Designing a nanobody against a dinoflagellate Fe2OG dioxygenase

A tryptophan on a β-strand, with a broad aromatic ring and an NH that can donate a hydrogen bond, is the most distinctive residue of this site. The target is an Fe2OG dioxygenase domain-containing protein from Dinophyceae, and the binder is a nanobody. Nothing here is measured in a laboratory: every structure and every outcome is computed.

Target sequence: MSRLPVRFLDLEAQLLTTSIEKRLKRILEEQFPELCGNIFGRRHIKDMIFSFWPGEPAVNRYKVGGGLNPHTDKRTFTINVPVSELGAFSGGGTVFWPQGQLGPQEHSEIDKQGGVLVRPCQGTAVLFNGSVTHAGRTVTSGIRHLFSASFNLWSLDED

Starting nanobody: QVQLVESGGGLVQPGGSLRLSCVASGFTSGNNFMNWFRQAPGKEREFVAGVKSDGITIYYADSVKGRFTVSRDDAKNTVYLQMNSLKPEDTGVYYCKRIDFDSGTVLWGQGTQVTVSS

In silico complex, binder last:
């Protein structure tokens, strides 16, 4: 797996991050208002800012044999958006171990040790808690490109 | 040490323009958010505008959209607030605020007075 930070891409790619942030906030507020109320109290998610992990957002590139070992992220939230069409590669996807399991040590062993495979269509975002163990499943043919960003939320109104 | 110093406030007629500056000194470069707040007499401070260190992720309060523009010049360690079509309700003390996302540090400037009066 190799990675290219979006800040080194053209301005249109950089503005995509802002569009994703705005759309995600709208969806959460409209479709999950109770969750937003429990997390943010009287503050609105529209008044929050995403602080990304250094070098993110980025596009991850997985060639044949490429993957990412099971891990957790150091930010509270992660969003992944497939850039490649499903027909552009075989294997791949993201595997999750949501029940506090550690997963295998190597991504080559993912298919042997369970987990939940998520392999969405191009442009379909996956949002998850960074503390959930997850891995990049090995690509067996083609090339997989994945937009990835982990972030914390900051209130515009807080010290 | 570290500080934020605002300037450019003053008295202006309705419909006029004013440009505020906030010079940040003593900071290392990094992932941050520079923003402006204002406080009218007897009111709570309210968010006005802000820009991330990428220079392109920008936020505005609804009350100022289309009239105010926030920008930054990292070579000068300065954030600007261009205020056009000023109204009496824009009157207040304008504060610069910096959030350092890596350390969690939040810093405020001392403020600069803006008065819009006929």
């Amino acid at each position: 797996m190799s990675r290219l930070p979006v800040r080194f891409l053209d301005l249109e790619a950089q503005l995509l991050t802002t569009s994703i942030e705005k759309r995600l906030k709208r969806i959460l507020e409209e479709q999950f208002p109770e969750l937003c109320g429990n997390i943010f109290g009287r503050r609105h998610i529209k008044d929050m800012i995403f602080s990304f992990w250094p070098g993110e957002p980025a596009v991850n590139r997985y060639k044949v044999g490429g993957g990412l070992n099971p891990h957790t992220d150091k930010r509270t939230f992660t969003i992944n958006v497939p850039v490649s069409e499903l027909g552009a590669f075989s294997g791949g996807g993201t595997v999750f171990w949501p029940q506090g399991q550690l997963g295998p040590q190597e991504h080559s062993e993912i298919d042997k040790q369970g987990g939940v495979l998520v392999r969405p269509c191009q442009g379909t975002a996956v949002l998850f808690n960074g503390s959930v163990t997850h891995a990049g499943r090995t690509v067996t043919s083609g090339i997989r490109h994945l937009f990835s960003a982990s972030f914390n939320l900051w209130s515009l109104d807080e010290d | 040490q570290v500080q934020l110093v605002e300037s450019g406030g003053g008295l202006v007629q309705p419909g006029g323009s004013l440009r505020l500056s906030c010079v940040a000194s003593g900071f290392t470069s990094g992932n941050n958010f520079m923003n402006w707040f204002r406080q009218a007499p007897g009111k709570e401070r309210e968010f006005v505008a802000g820009v991330k260190s990428d220079g392109i992720t920008i936020y505005y309060a609804d009350s100022v959209k289309g009239r105010f523009t926030v920008s930054r010049d990292d070579a000068k360690n300065t954030v600007y607030l261009q205020m056009n079509s000023l109204k009496p309700e824009d009157t207040g003390v304008y504060y610069c605020k910096r959030i350092d996302f890596d350390s969690g540090t939040v810093l405020w400037g001392q403020g600069t007075q803006v008065t819009v009066s006929s």

Numbering is sequential along each chain, not by an antibody scheme. The tryptophan is target Trp154, and it shares the strands of the site with Ile49, Ser51 and Asn152. Nearby loops supply Pro54, Arg75 and Leu156 through Asp159, while Thr18, Glu21 and Lys22 are helical. The nanobody starts with CDR1 against Ile49 and Leu156, CDR2 along the helix, and CDR3 over Trp154. Mutations are always in the binder, and each variant is built on and compared with the best design so far, the incumbent.

Variant 1. After Lys52Val/Phe101Leu/Val106Ala, the binder is predicted to bind far more loosely. Lys52 in CDR2 forms a salt bridge with target Glu21 and a hydrogen bond to the backbone of target Phe50, and valine can do neither. In CDR3, Phe101 covers target Ile49, Ser51 and Trp154, while Val106 has no steady partner. The variant has no reliable pose, so blaming the lost charge or ring is inference.

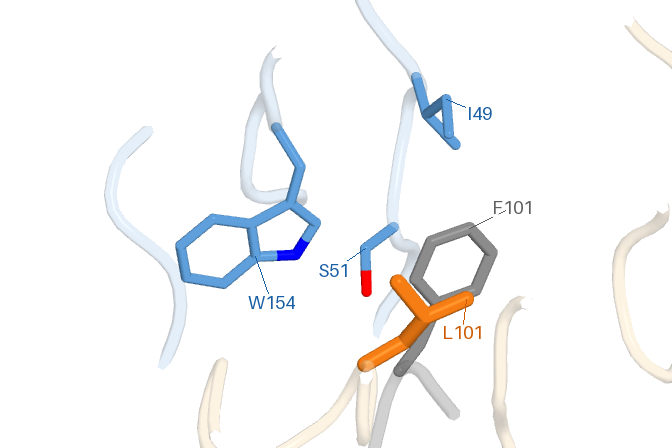
Phe101Leu beside target Ile49, Ser51 and Trp154, with the old side chain gray, the new one orange and target residues blue. The close-ups each come from a single predicted structure, whose polar contacts are dashed; the text counts only contacts that most of the models share.

Variant 2. In terms of predicted binding, Phe33Trp/Gly104His is a large step backward. Phe33 in CDR1 rests against target Ile49 and Leu156, and Gly104 in CDR3 only grazes Trp154. Both mutations add bulk and might crowd the interface, but no dependable pose emerges to show it.

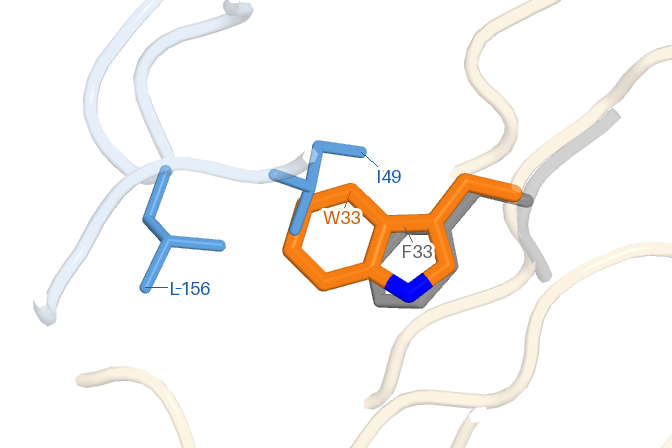
Phe33Trp with target Ile49 and Leu156.

Variant 3. For the binder carrying Phe33Leu/Thr57Ser, association is predicted to be disfavored. Leucine remains hydrophobic, but its branched shape may suit target Ile49 and Leu156 less well than the ring. Serine removes a methyl group where CDR2 brushes target Thr18. The placement is uncertain, and either mutation could be responsible.

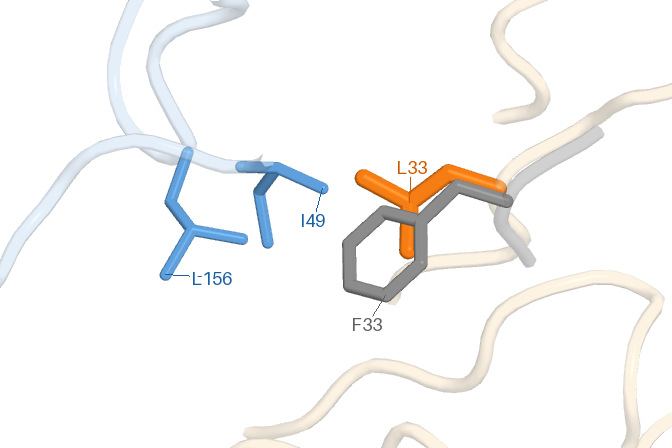
Phe33Leu with target Ile49 and Leu156.

Variant 4. After Phe33Tyr/Gly104Val, the binder likely binds more loosely, by prediction. Tyrosine adds a hydroxyl near a nonpolar patch of the target, and valine stiffens CDR3 where glycine is flexible. Both are plausible costs, though again the complex has no trustworthy pose.

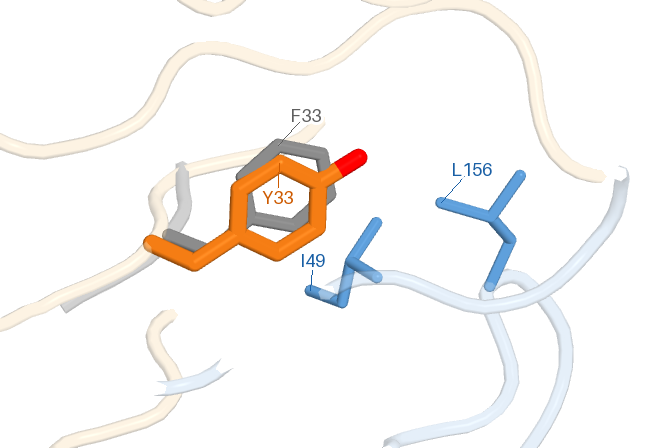
Phe33Tyr with target Ile49 and Leu156.

Variant 5. In terms of computed binding, Phe33Pro/Lys97Arg is a major setback. Proline gives up the ring and constrains the CDR1 backbone. Lys97 in CDR3 donates a hydrogen bond to the backbone of target Glu158, and arginine keeps the charge but alters the geometry. No settled pose is available, and the starting design remains the incumbent.

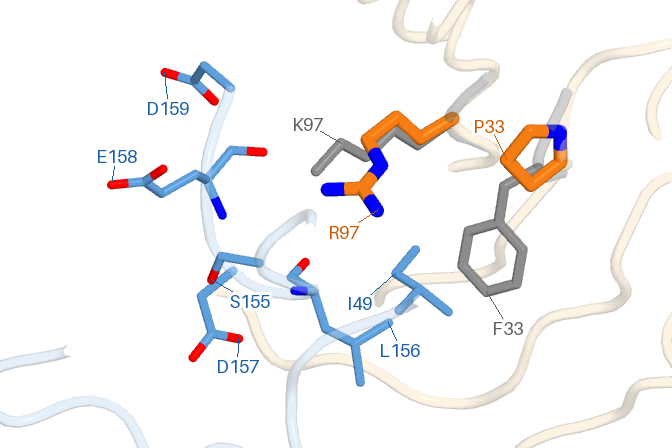
Lys97Arg/Phe33Pro laid onto the earlier design's pose, near target Ile49, Leu156 and Glu158.

Variant 6. For the binder carrying Gly30Asp/Gly104Glu/Val106Ile, association is predicted to be strongly favored. Where glycine scarcely reached the target, Glu104 lies against Arg75 and Trp154 and hydrogen bonds to Asn152 and Trp154. Ile106 newly reaches Trp154 and Asp159, and Asp30 in CDR1 brushes Arg7. Binder Phe101 leaves Trp154, but its backbone bonds to target Arg75, and binder Asp102 meets Pro54. A carboxylate suits this cluster of donors, so Glu104 is the probable main contributor, although it is not tested alone. All three mutations carry forward in the new incumbent.

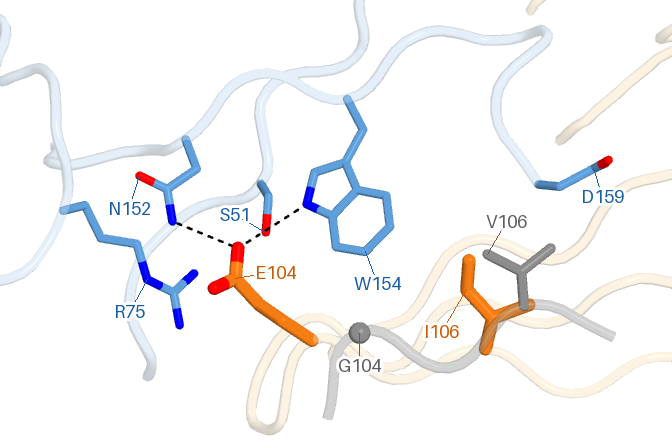
Gly104Glu/Val106Ile among target Arg75, Asn152, Trp154 and Asp159.

Variant 7. After Asp102Glu/Glu104Arg, the binder is expected to bind more loosely. Glu102 trades contact with target Pro54 for a salt bridge with Arg75. Arg104 still touches Trp154 but loses the glutamate's hydrogen bonds. Binder Phe101 regains Trp154 while losing Ile49 and its backbone bond to Arg75. The new salt bridge apparently cannot repay these losses.

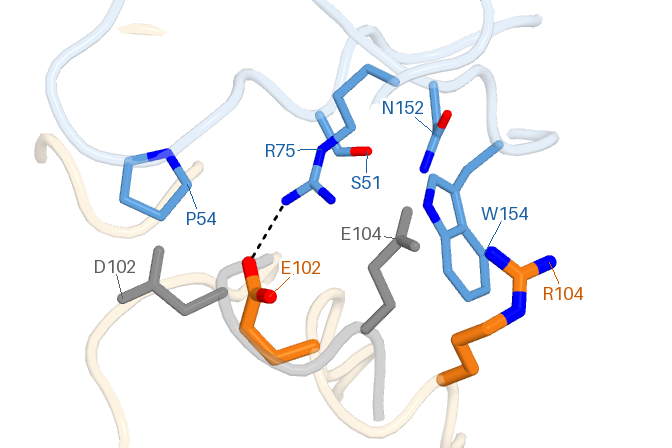
Glu104Arg/Asp102Glu near target Pro54, Arg75, Asn152 and Trp154.

Variant 8. In terms of predicted binding, Gly55Leu/Ile99Arg/Glu104Lys is a step backward. Leu55 in CDR2, like the glycine, finds no steady partner. Arg99 keeps the isoleucine's contact with target Trp154 and adds a bond to the Glu158 backbone. Lys104 retains only packing on Trp154, and binder Asn31 loses its bond to the target Phe52 backbone. Despite a new salt bridge from binder Lys97 to Asp159, a cation at 104 again seems a poor match for the donors around it.

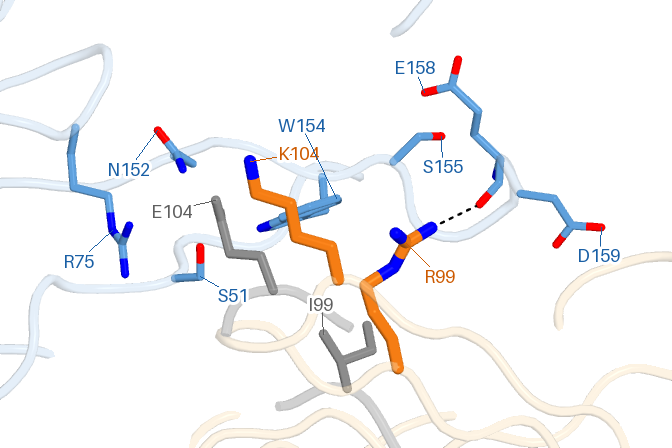
Glu104Lys/Ile99Arg near target Arg75, Asn152, Trp154 and Glu158.

Variant 9. For the binder carrying Ile56Thr/Phe101Leu/Glu104Asp, modelled association is strongly disfavored. Threonine shrinks the CDR2 side chain lying on target Leu11, Gln14 and Leu15, and leucine removes the ring over Ile49 and Ser51. Aspartate keeps the charge at 104 but may be too short to reach Asn152 and Trp154. Without a credible pose, these explanations stay tentative.

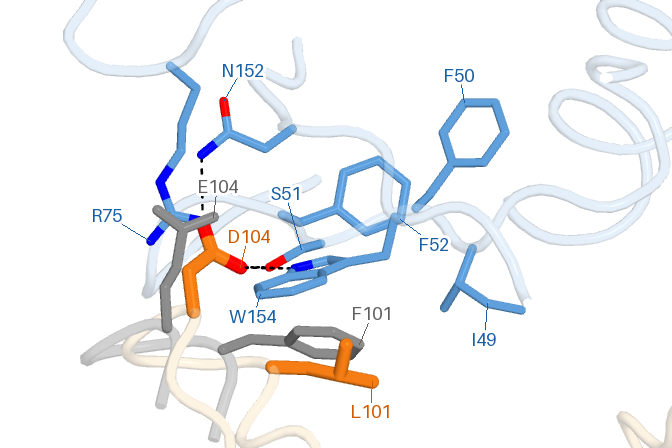
Glu104Asp/Phe101Leu near target Ile49, Ser51, Asn152 and Trp154.

Variant 10. After Tyr59His/Phe101Leu/Asp102Leu, the binder is predicted to bind less tightly. His59 in CDR2 keeps target Leu156 and picks up Asp47, but gives up Ile49 and the hydrogen bond to Glu21. Leu101 still contacts Ile49 and Ser51, Leu102 stays on Pro54, and the backbone bond to Arg75 passes from 101 to 102. Binder Glu104 gains a salt bridge with Arg75, yet Asn31 and Ile56 lose contacts. The cost may therefore lie outside CDR3.

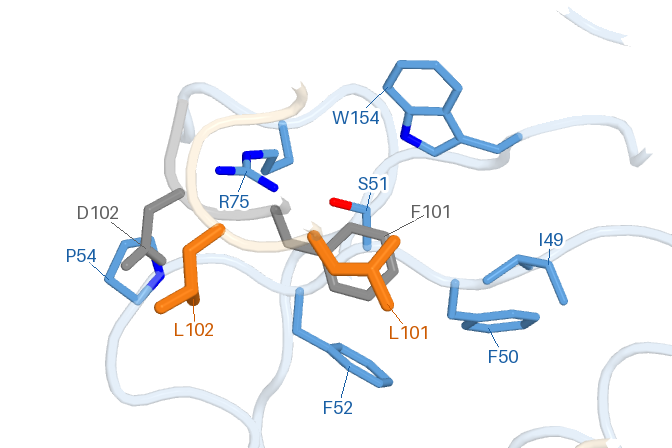
Phe101Leu/Asp102Leu near target Ile49, Ser51, Pro54 and Arg75.

Variant 11. In terms of computed binding, Ile99Tyr/Asp102Thr is a large step backward. Tyr99 still meets target Trp154, and Thr102 keeps Pro54 while its backbone bonds to Arg75. Elsewhere, binder Glu104 stops packing against Trp154, and Asn31 loses its bond to Phe52. The larger ring may displace its neighbors, but the contacts do not explain so large a drop.

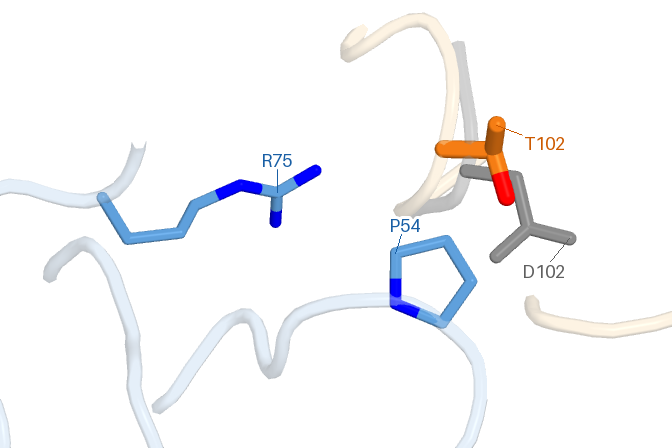
Asp102Thr with target Pro54 and Arg75.

Variant 12. For the binder carrying Phe33Leu/Tyr59Asn, association is predicted to be heavily disfavored. Both original rings lie against target Ile49 and Leu156, and Tyr59 also bonds to Glu21. Shrinking them together probably leaves that hydrophobic patch poorly covered, though the variant cannot be placed with confidence.

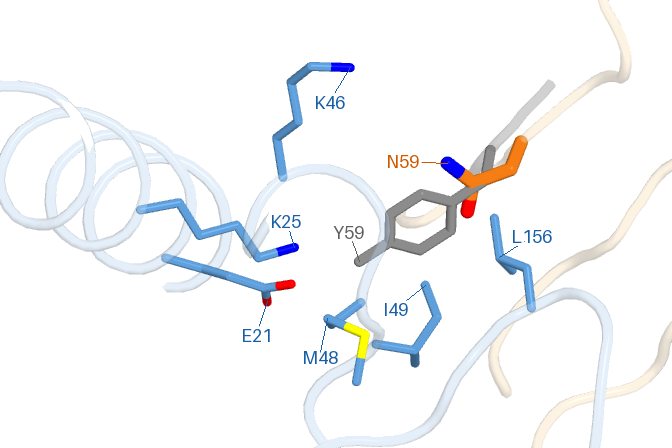
Tyr59Asn near target Glu21, Ile49 and Leu156.

Variant 13. After Phe33Met/Thr57Leu, the binder is predicted to bind tighter. Met33 preserves contact with target Ile49 and Leu156, perhaps because an unbranched, flexible chain adapts where the earlier replacements may not. Leu57 exchanges a hydrogen bond to Thr18 for packing across Thr18, Glu21 and Lys22, whose carbon atoms offer a nonpolar surface. Binder Ile56 shifts from Leu11 and Gln14 to Thr18, Lys52 adds contact with Ile49, and Tyr59 releases Glu21. Neither mutation is isolated, and both carry forward in the new incumbent.

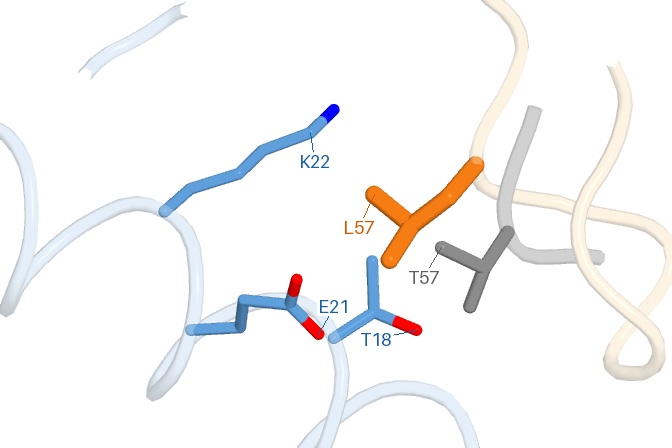
Thr57Leu with target Thr18, Glu21 and Lys22.

Variant 14. In terms of predicted binding, Ile56Val/Leu57Val loses ground to the incumbent. Val56 keeps the isoleucine's contact with target Thr18, but Val57 only skims Thr18 and Glu21 and misses Lys22. Binder Tyr59 gains a bond to the Met48 backbone, yet the shorter reach across the helix seems to matter more.

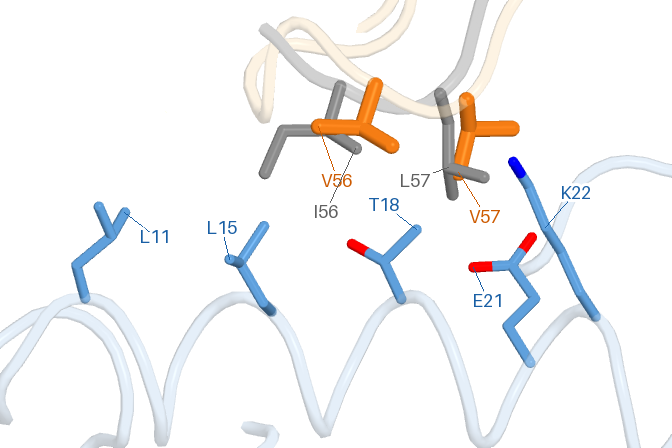
Leu57Val/Ile56Val near target Thr18, Glu21 and Lys22.

Variant 15. For the binder carrying Asp30Asn/Leu57Tyr, computed association is strongly disfavored. In the incumbent, Asp30 forms a salt bridge with target Arg7, whereas neutral Asn30 makes no steady contact. Tyr57 keeps the leucine's partners and adds a bond to the Thr18 backbone, but neighboring Tyr59 loses its bond to target Lys25. The missing charge is a reasonable suspect, as is the bulkier ring.

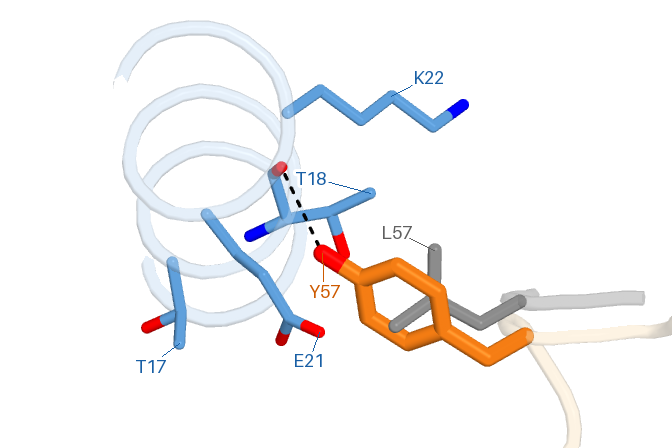
Leu57Tyr with target Thr18, Glu21 and Lys22.

Variant 16. After Ile56Ser/Asp102Val/Glu104Asp, the binder is expected to bind much more loosely. Serine offers target Thr18 little nonpolar surface, and valine removes an acid near Pro54 and Arg75. The incumbent's Glu104 bonds to Ser51, Asn152 and Trp154, a network that aspartate may fail to span. As in variant 9, no reliable pose results.

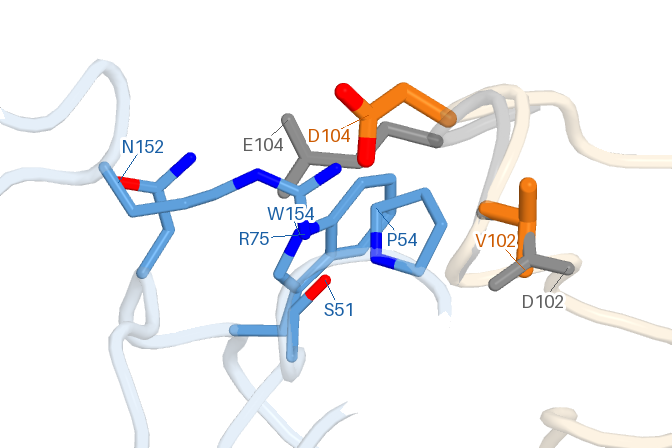
Glu104Asp/Asp102Val laid onto the earlier design's pose, near target Pro54, Arg75, Asn152 and Trp154.

Variant 17. In terms of predicted binding, Asp54Thr/Phe101Gln is a severe setback. Asp54 in CDR2 hydrogen bonds to target Thr18, which the shorter threonine might not reach. Glutamine puts a polar amide where Phe101 covers Ile49, Ser51 and Trp154. The pose is again unresolved, so the blame cannot be divided.

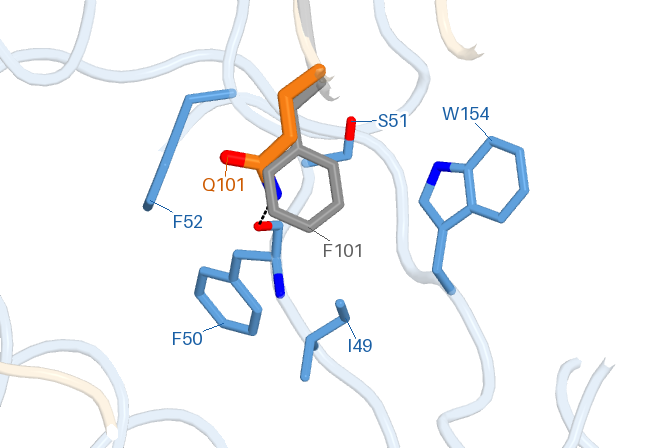
Phe101Gln with target Ile49, Ser51 and Trp154.

The best design overall is variant 13, which carries Gly30Asp/Phe33Met/Thr57Leu/Gly104Glu/Val106Ile. It has a confidently modelled interface and is predicted to bind far better than the start.

Final nanobody: QVQLVESGGGLVQPGGSLRLSCVASGFTSDNNMMNWFRQAPGKEREFVAGVKSDGILIYYADSVKGRFTVSRDDAKNTVYLQMNSLKPEDTGVYYCKRIDFDSETILWGQGTQVTVSS

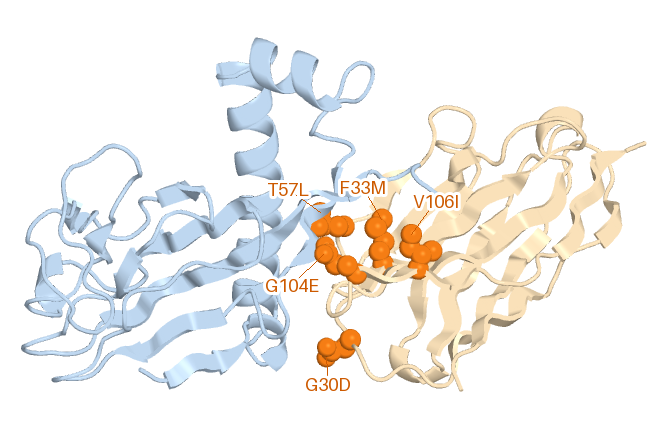
The whole final complex, with the target pale blue, the binder pale orange and side chains that differ from the start as orange spheres.

What does this target want from a binder? Since mutations always come in groups, each preference is an inference. Around target Trp154, the predictions favor glutamate at binder position 104, long enough to reach Ser51 and Asn152 beside Arg75, with isoleucines at 99 and 106 and phenylalanine at 101. Over target Ile49 and Leu156, they favor methionine or phenylalanine at 33 and tyrosine at 59. Along the helix, they favor isoleucine at 56 and leucine at 57. The favored design also holds charged and polar anchors: binder Asp30 to target Arg7, Lys52 to Glu21, Asp54 to Thr18, and Asn31 and Lys97 to the target backbone.

The predictions argue against a cation or a shorter acid at 104, larger rings, leucine or proline at 33, smaller side chains at 56, 57 and 59, and giving up the ring at 101 or the charges at 30 and 52.